The target was PhnH from Mycolicibacterium, a subunit of the carbon-phosphorus lyase that bacteria use to break down phosphonates. Its site combined hydrophobic side chains, largely from helices and strands, with charged and polar groups, many of them on loops.

Target sequence: MTWDLVHDSRSTFLACMHALCSPGTPFELPQTPHMTDRPELDRAAAVLLALLDRGLGLAIHGGDAAAQVAAAACTATGADSTDLGAADWVLVDGPPAPAIVHARRGTPTNPESSATLVIASTGPTRPVRLAGPGLREPVTHRIPLDELAQQALVVANQNPPMGLDIFIVTPDCLIGLPRSVTLQAVA

The starting design was a 66-residue minibinder that met this site with its second and third helices.

Starting sequence: MDIKEEIAEFIEKMEESDSPEARIAAKMAKTIFDKYLRNDGSEEYAKLLLEAVKEFFEEIEEIKKK

Computed backbone of the complex, before any changes:
């Protein structure tokens, strides 16, 4: 067994926190479980294993590989499988716009009840201009998020404090997009 | 003060913040803390967790200064 519940959960938690504090900056996640032949799904699994627990719901948007990772994560953490609109966490494998549109965004008095999405991506990166109160100045990062998904995310986050927090995992890295960040495609 | 109490106080402080980032981080930290209490309980893990939540709160405060 290569996944250490204590130390790997701690290091994964730290990486996720840094990714939210430096939106768009790629971070390494040095330890992942070896669940699949797809390193981006193994990286998604690491996030889920660290941050799911009993009482939390997990949904998927994707095919059989995503379903297998989600089932293993629920078994290991005690989390429940739920519908997309009721989930605390959503694993996305494939184009993410439908999941972004349907995911739970919290309420004005309880914005933390929103979903967090973990998007596994091998897709092409695009330059995206990021801005927000947590950024010293607007910054452009290359992000593997298609234009439809970017538009869906802008809509999802237009009513603060409600919104969605996103982690994108690739074969190489982890990227965070907290709800407070605005996105603008660069032509 | 007991180290477990220190962790709980920092998480509560983050939960009460008007920063969305702090509130989301508090939710994640609480999950990690609850797992710690059930599975390990070791003082070594508690020290590491406390260091992590303090570091994160300081980063959030830096963001708010902008």
């Amino acid at each position: 067994m290569t996944w250490d519940l204590v130390h790997d959960s701690r290091s994964t938690f730290l990486a996720c926190m840094h990714a939210l504090c430096s939106p768009g900056t790629p971070f390494e996640l040095p330890q992942t479980p070896h669940m699949t032949d797809r390193p981006e799904l193994d990286r998604a699994a690491a996030v889920l294993l660290a941050l799911l627990d009993r009482g939390l719901g997990l949904a998927i948007h994707g095919g059989d590989a995503a379903a297998q990772v989600a089932a293993a994560a629920c078994t290991a953490t005690g989390a429940d499988s739920t519908d997309l609109g009721a989930a605390d966490w959503v694993l996305v494998d494939g184009p993410p716009a439908p999941a972004i549109v349907h995911a739970r965004r919290g309420t004005p008095t309880n914005p933390e009840s929103s979903a967090t999405l973990v998007i596994a991506s091998t897709g092409p990166t695009r330059p995206v201009r990021l801005a927000g109160p947590g950024l010293r100045e607007p910054v452009t990062h290359r992000i593997p998020l298609d234009e439809l998904a970017q538009q869906a995310l802008v809509v999802a986050n237009q009513n603060p404090p409600m919104g969605l927090d996103i982690f994108i995992v690739t074969p190489d890295c982890l990227i965070g997009l907290p709800r407070s960040v605005t996105l603008q495609a660069v032509a | 003060m007991d180290i477990k109490e220190e962790i709980a106080e920092f998480i509560e402080k983050m939960e009460e913040s008007d920063s969305p980032e702090a509130r989301i981080a508090a939710k994640m930290a609480k999950t990690i803390f609850d797992k710690y209490l059930r599975n390990d309980g070791s003082e070594e893990y508690a020290k590491l967790l406390l260091e992590a939540v303090k570091e994160f709160f300081e980063e959030i405060e830096e963001i708010k200064k902008k």

All structures here were predicted, and every verdict on binding was computed from them rather than measured. Each candidate was made by mutating the running best binder and was then compared with it.

## Candidate 1

Phe56→Trp + Ile63→Leu altered helix 3, where Phe56 lay against target Met17 and Cys21, and Ile63 against target Cys21 and Gly134. Once these were introduced, predicted binding became far weaker. No reliable placement emerged for the binder. The larger tryptophan may not have fitted, though the leucine could also have been responsible.

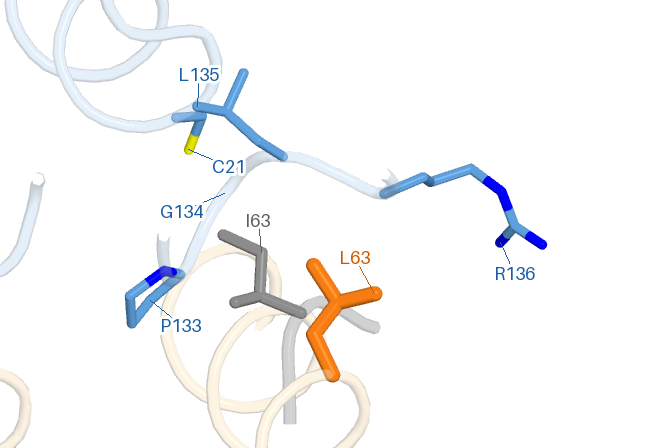
Ile63→Leu near target Cys21 and Pro133 to Arg136, with the old side chain gray, the new one orange and target residues blue. Only one of the repeated predictions is pictured each time, with dashes for its possible hydrogen bonds; the text counts only contacts that most of the models share.

## Candidate 2

Pro20→Tyr + Arg23→Val + Arg38→Ile changed helix 2. Pro20 had touched target Arg179, Arg23 had grazed the loop around target Glu112, and Arg38 had formed a salt bridge with target Asp53. These mutations seemed to leave predicted affinity lower.

The binder shifted, with Tyr20 hydrogen-bonding to the backbone of target Leu20 and neither Val23 nor Ile38 holding a contact. Binder Lys27 lost its bond to target Glu112, and binder Met28 left target Leu51, so the shift probably cost more than it gained.

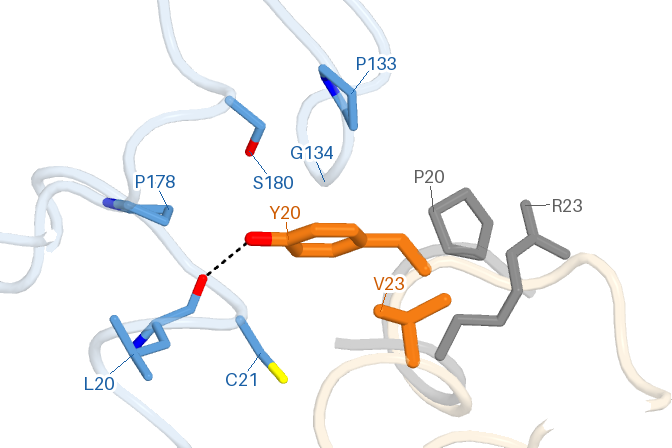
Pro20→Tyr + Arg23→Val near target Leu20, Cys21, Pro133 and Gly134, with the old binder laid onto the new pose.

## Candidate 3

Next came Lys13→Ile + Leu48→Asp. Lys13, in helix 1, had no lasting target contact, while Leu48, in helix 3, rested on target Arg10. Predicted affinity: improved, making this the running best.

Ile13 made no steady contact either, Asp48 only brushed the arginine, and binder Leu49 gained packing on target Phe13. A carboxylate may suit that positive neighbor, but the contacts did not clearly explain the gain.

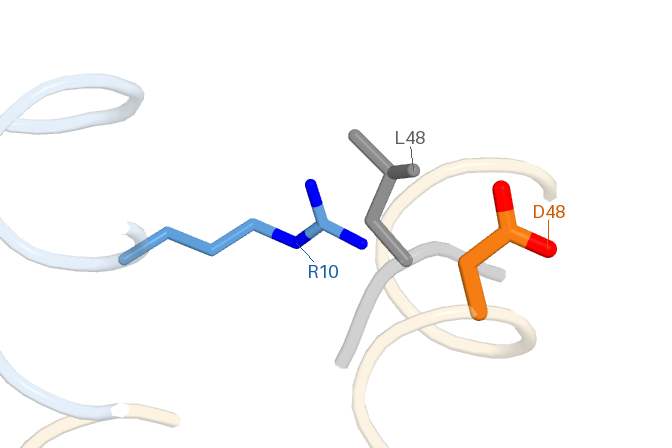
Leu48→Asp beside target Arg10.

## Candidate 4

Pro20→Glu + Lys27→Asn + Lys35→Ile returned to helix 2. Pro20 had touched target Pro161 and Arg179. Both lysines had hydrogen-bonded to target backbone, Lys27 at Glu112 and Ser114, and Lys35 at Leu49, Ala50 and Leu52. With these mutations, modelled binding became far weaker.

The complex could not be predicted with confidence. Isoleucine has no side-chain hydrogen-bond donor and asparagine has less reach than lysine, so lost backbone bonds were a plausible cause.

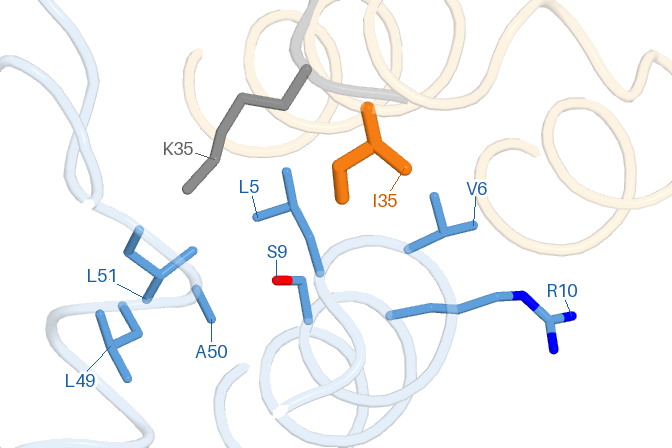
Lys35→Ile near target Leu49, Ala50 and Leu51, with the variant laid onto the earlier pose.

## Candidate 5

Ala29→Arg + Ile63→Thr replaced a helix 2 alanine facing target Phe13 and an isoleucine lying along target Gly134 to Arg136. The pair appeared to leave computed affinity much lower. No trustworthy pose remained. Arginine may have been too large for the alanine's space, while threonine offered less nonpolar surface.

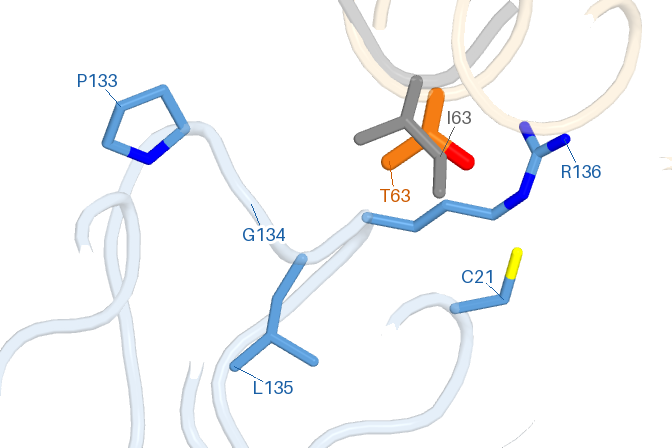
Ile63→Thr near target Gly134, Leu135 and Arg136, with the variant laid onto the earlier pose.

## Candidate 6

Glu21→His + Met28→Leu + Arg38→Glu spanned helix 2. Glu21 had hydrogen-bonded to target Ser180, Met28 had nestled among target Phe13, Leu51, Trp89 and Phe167, and Arg38 had paired with target Asp53. Expected affinity: greatly worsened.

His21 bonded to the backbone of target Leu20, Leu28 no longer reached target Phe167, and Glu38 sat near the negative target Asp53. Both charge repulsion and a poorer fit of branched leucine could have contributed.

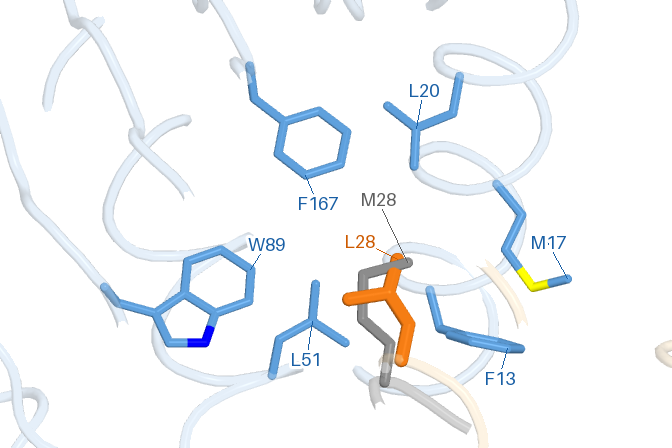
Met28→Leu among target Phe13, Leu51, Trp89 and Phe167.

## Candidate 7

Glu21→Val + Thr31→Val + Phe56→Val replaced residues touching, respectively, target Ser180, target Leu51, and target Met17 and Cys21. Once the valines were in place, predicted binding became far tighter, and this became the running best.

Val21 lightly touched target Met17, Leu20 and Cys21, Val31 stayed on target Leu51, and Val56 met target Phe13 and Met17. Binder Asp48 and Ala52 gained packing on target Arg10. A smaller residue at 56 may have let helix 3 settle closer, although no mutation was tested alone.

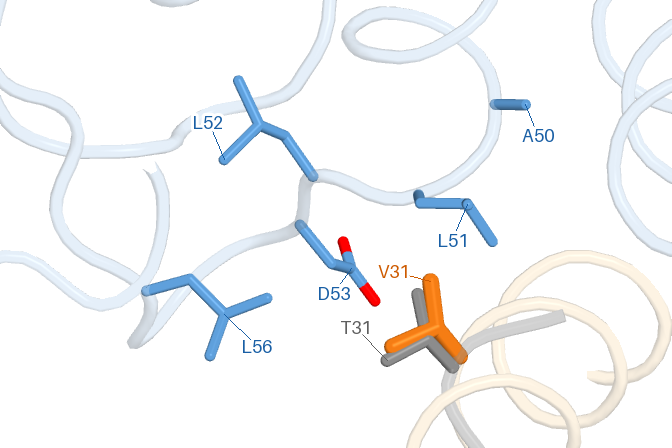
Thr31→Val beside target Leu51 and Asp53.

## Candidate 8

Ala29→Ser + Val31→Ile enlarged the helix 2 residues resting on target Phe13 and Leu51. This seemed to leave modelled affinity lower.

Ile31 kept its partner, but Ser29 only skimmed the phenylalanine, and binder Arg23 and Ile24 lost contacts with target Thr109 and Glu112. A hydroxyl may have suited the aromatic ring poorly, or the added bulk may have nudged the helix.

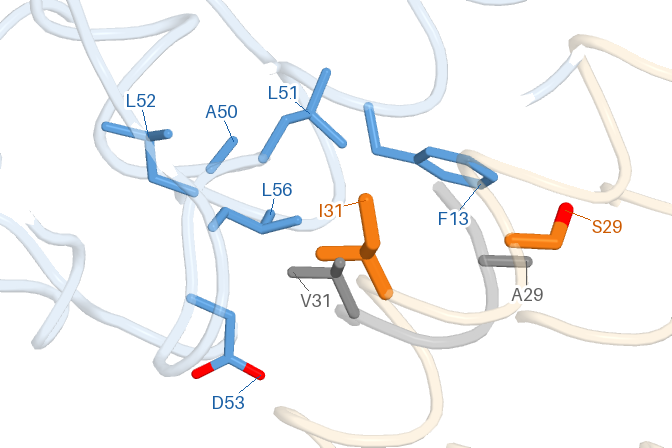
Ala29→Ser + Val31→Ile near target Phe13 and Leu51.

## Candidate 9

Tyr45→Asp + Glu59→Leu changed helix 3. Tyr45 had touched target Val6, His7 and Arg10, also bonding to the valine's backbone, and Glu59 had lain on target His18 and Cys21. Computed affinity: improved, so both mutations were carried forward.

Asp45 retained only target Val6, Leu59 kept both partners, and binder Lys27 gained a salt bridge to target Asp88. Leucine plausibly made a better packing partner than a charged glutamate, though its share of the gain was unknown.

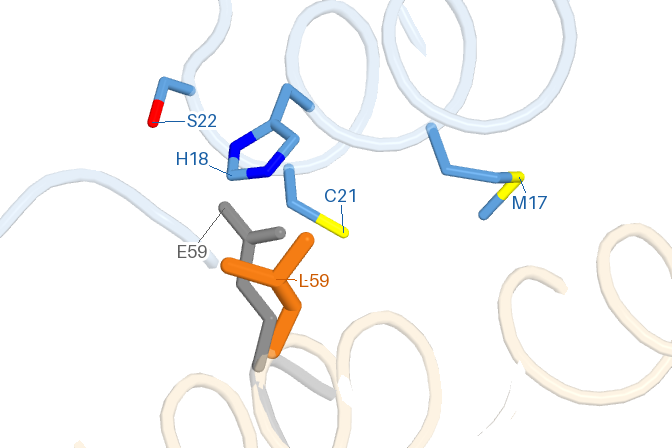
Glu59→Leu beside target His18 and Cys21.

## Candidate 10

Before Lys35→Glu + Tyr36→Arg + Leu59→Phe, the lysine had bonded to the backbone around target Ala50, the tyrosine had grazed target Val6, and the leucine had covered target His18 and Cys21. With the mutations introduced, expected binding became far weaker.

The binder's position was left uncertain. Glutamate cannot donate hydrogen bonds to backbone carbonyls as lysine does, which made it a likely contributor.

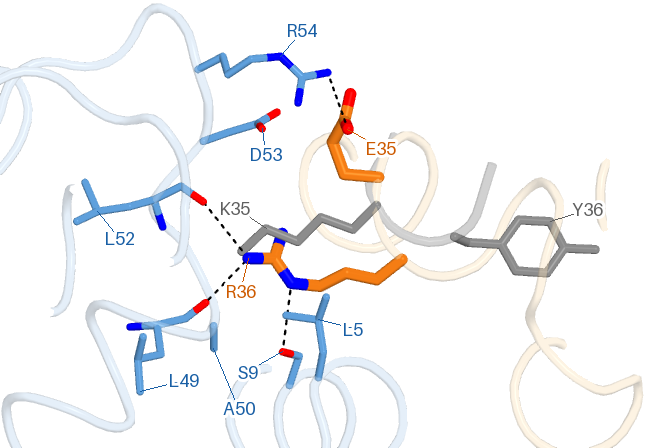
Lys35→Glu + Tyr36→Arg near target Leu49, Ala50, Leu52 and Asp53.

## Candidate 11

Lys35→Gln + Asp45→Asn + Ile60→Tyr changed that same lysine, the aspartate on target Val6, and a helix 3 isoleucine just reaching target Met17 and Cys21. Together they appeared to leave predicted affinity much lower.

Gln35 bonded to target Ala50 and Leu52 but lost target Leu49 and Asp53. Asn45 brushed target Arg10, and Tyr60 lay against target Cys21, Pro133 and Gly134. Neutral glutamine may have been an incomplete substitute for lysine, or the tyrosine may have displaced the binder.

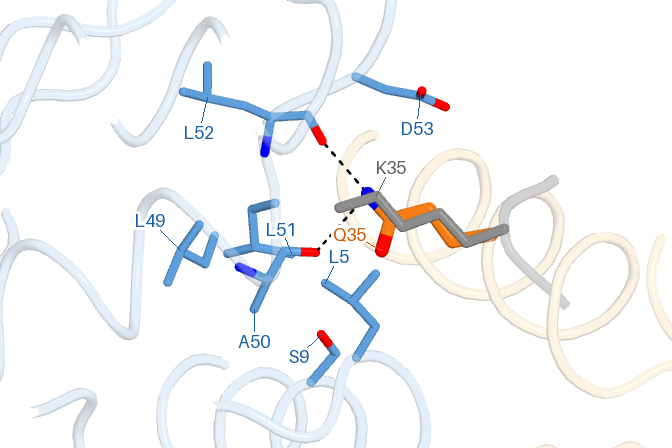
Lys35→Gln near target Leu49, Ala50, Leu52 and Asp53.

## Candidate 12

Ile24→Lys + Glu51→Asp replaced a helix 2 residue touching target Glu112 and a helix 3 residue with no steady partner. Modelled affinity: maintained, so the running best stayed.

Lys24 added hydrogen bonds to target Ser114 and Thr116 and a salt bridge to target Asp165, while Asp51 remained unengaged. The cost of shedding water, plus repulsion from nearby target Arg179, may have cancelled these gains.

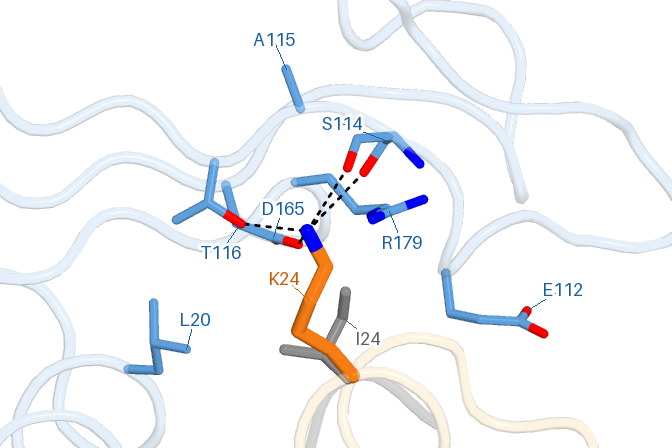
Ile24→Lys among target Glu112, Ser114, Thr116, Asp165 and Arg179.

## Candidate 13

Arg23→Gln + Val31→Thr + Ala52→Ser came next. Arg23 had bonded to target Thr109 and Glu112, Val31 had touched target Leu51 and Asp53, and Ala52 had met target Arg10. Once mutated, the design was predicted to bind neither more tightly nor more weakly, and was not kept.

Gln23 let go of the target, Thr31 remained on target Leu51, and Ser52 hydrogen-bonded to target Arg10. Either losses and gains balanced, or these contacts mattered little.

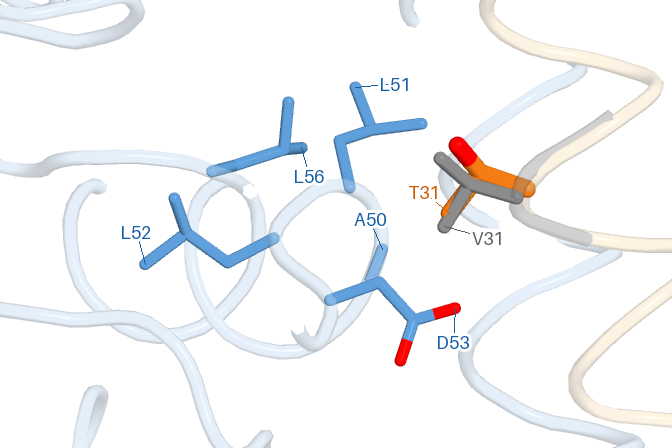
Val31→Thr beside target Leu51 and Asp53.

## Candidate 14

Ile24→Lys + Ile32→Val altered the residue on target Glu112 and another in helix 2 that contacted target Ser9, Arg10, Phe13 and Leu51. This seemed to leave computed affinity where it was, and the running best stood.

Lys24 again paired with target Asp165 near target Arg179. Val32 lost target Leu51, while binder Met28 regained target Phe167, perhaps compensating for the shorter side chain.

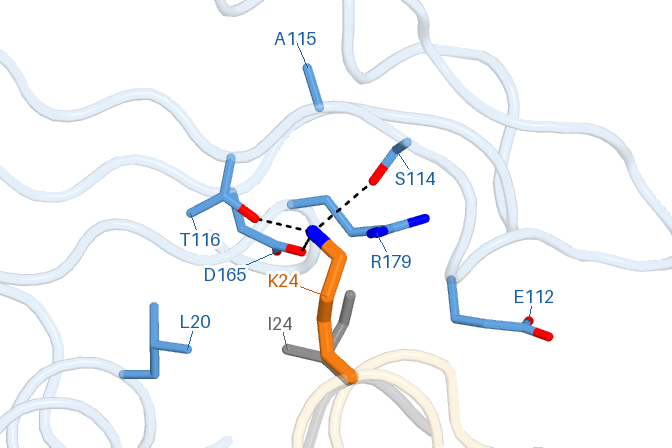
Ile24→Lys near target Ser114, Thr116, Asp165 and Arg179.

## Candidate 15

Arg38→Trp + Leu59→Ile replaced the arginine paired with target Asp53, close to target Arg54, and the leucine on target His18 and Cys21. Predicted affinity: about the same, so neither was retained.

Trp38 leaned on target Arg54, which gained a salt bridge to binder Asp34, and Ile59 kept the leucine's partners. The original salt bridge was apparently replaceable.

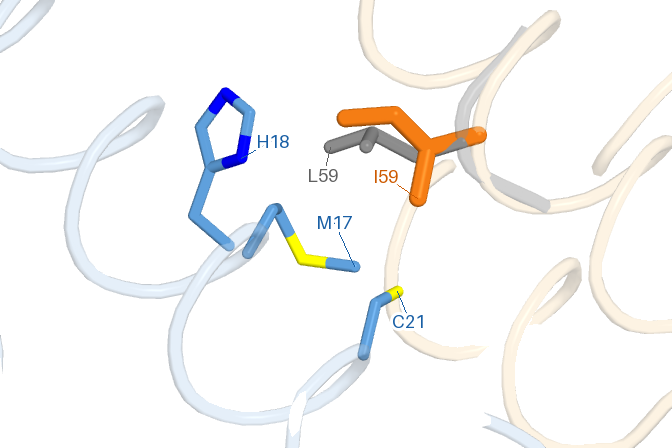
Leu59→Ile beside target Met17, His18 and Cys21.

## The overall best

Candidate 9 finished on top, with a confidently modelled interface and far better predicted binding than the start. It carried Lys13→Ile + Glu21→Val + Thr31→Val + Tyr45→Asp + Leu48→Asp + Phe56→Val + Glu59→Leu.

Final sequence: MDIKEEIAEFIEIMEESDSPVARIAAKMAKVIFDKYLRNDGSEEDAKDLLEAVKEVFELIEEIKKK

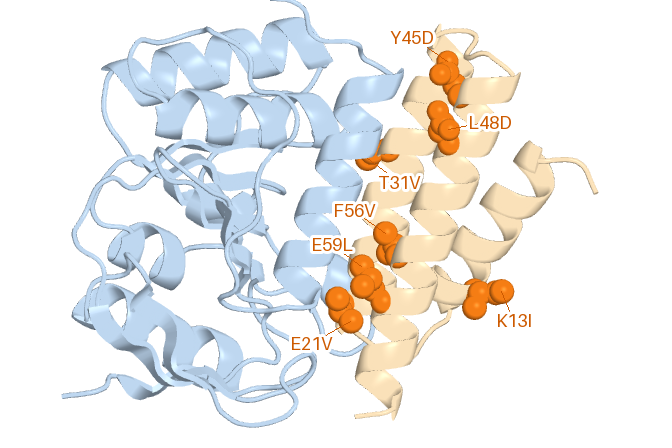
The final complex, with the target pale blue, the binder pale orange and side chains that differ from the start as orange spheres.

Because mutations always came in groups, preferences at single positions remained inferences. On binder helix 2, the predictions favored a nonpolar face against target Phe13, Leu51 and Trp89, built from flexible Met28, small Ala29 and isoleucine or valine at 32, with valine or threonine at 31. Binder Lys27 and Lys35 flanked this face and bonded to target backbone, and every candidate replacing Lys35 fared far worse.

On binder helix 3, they favored Asp48, which ended in a salt bridge with target Arg10, compact Val56 on target Phe13 and Met17, and leucine or isoleucine at 59 beside target His18 and Cys21. Binder positions 23, 24 and 38 accepted some substitutions, but extra polar bonds at 24 brought no net predicted gain.

The predictions disfavored combinations that put a larger or polar residue at binder position 29, tryptophan at 56 or a negative charge at 38, and those that replaced binder Pro20, Lys27, Met28, Lys35 or Ile63.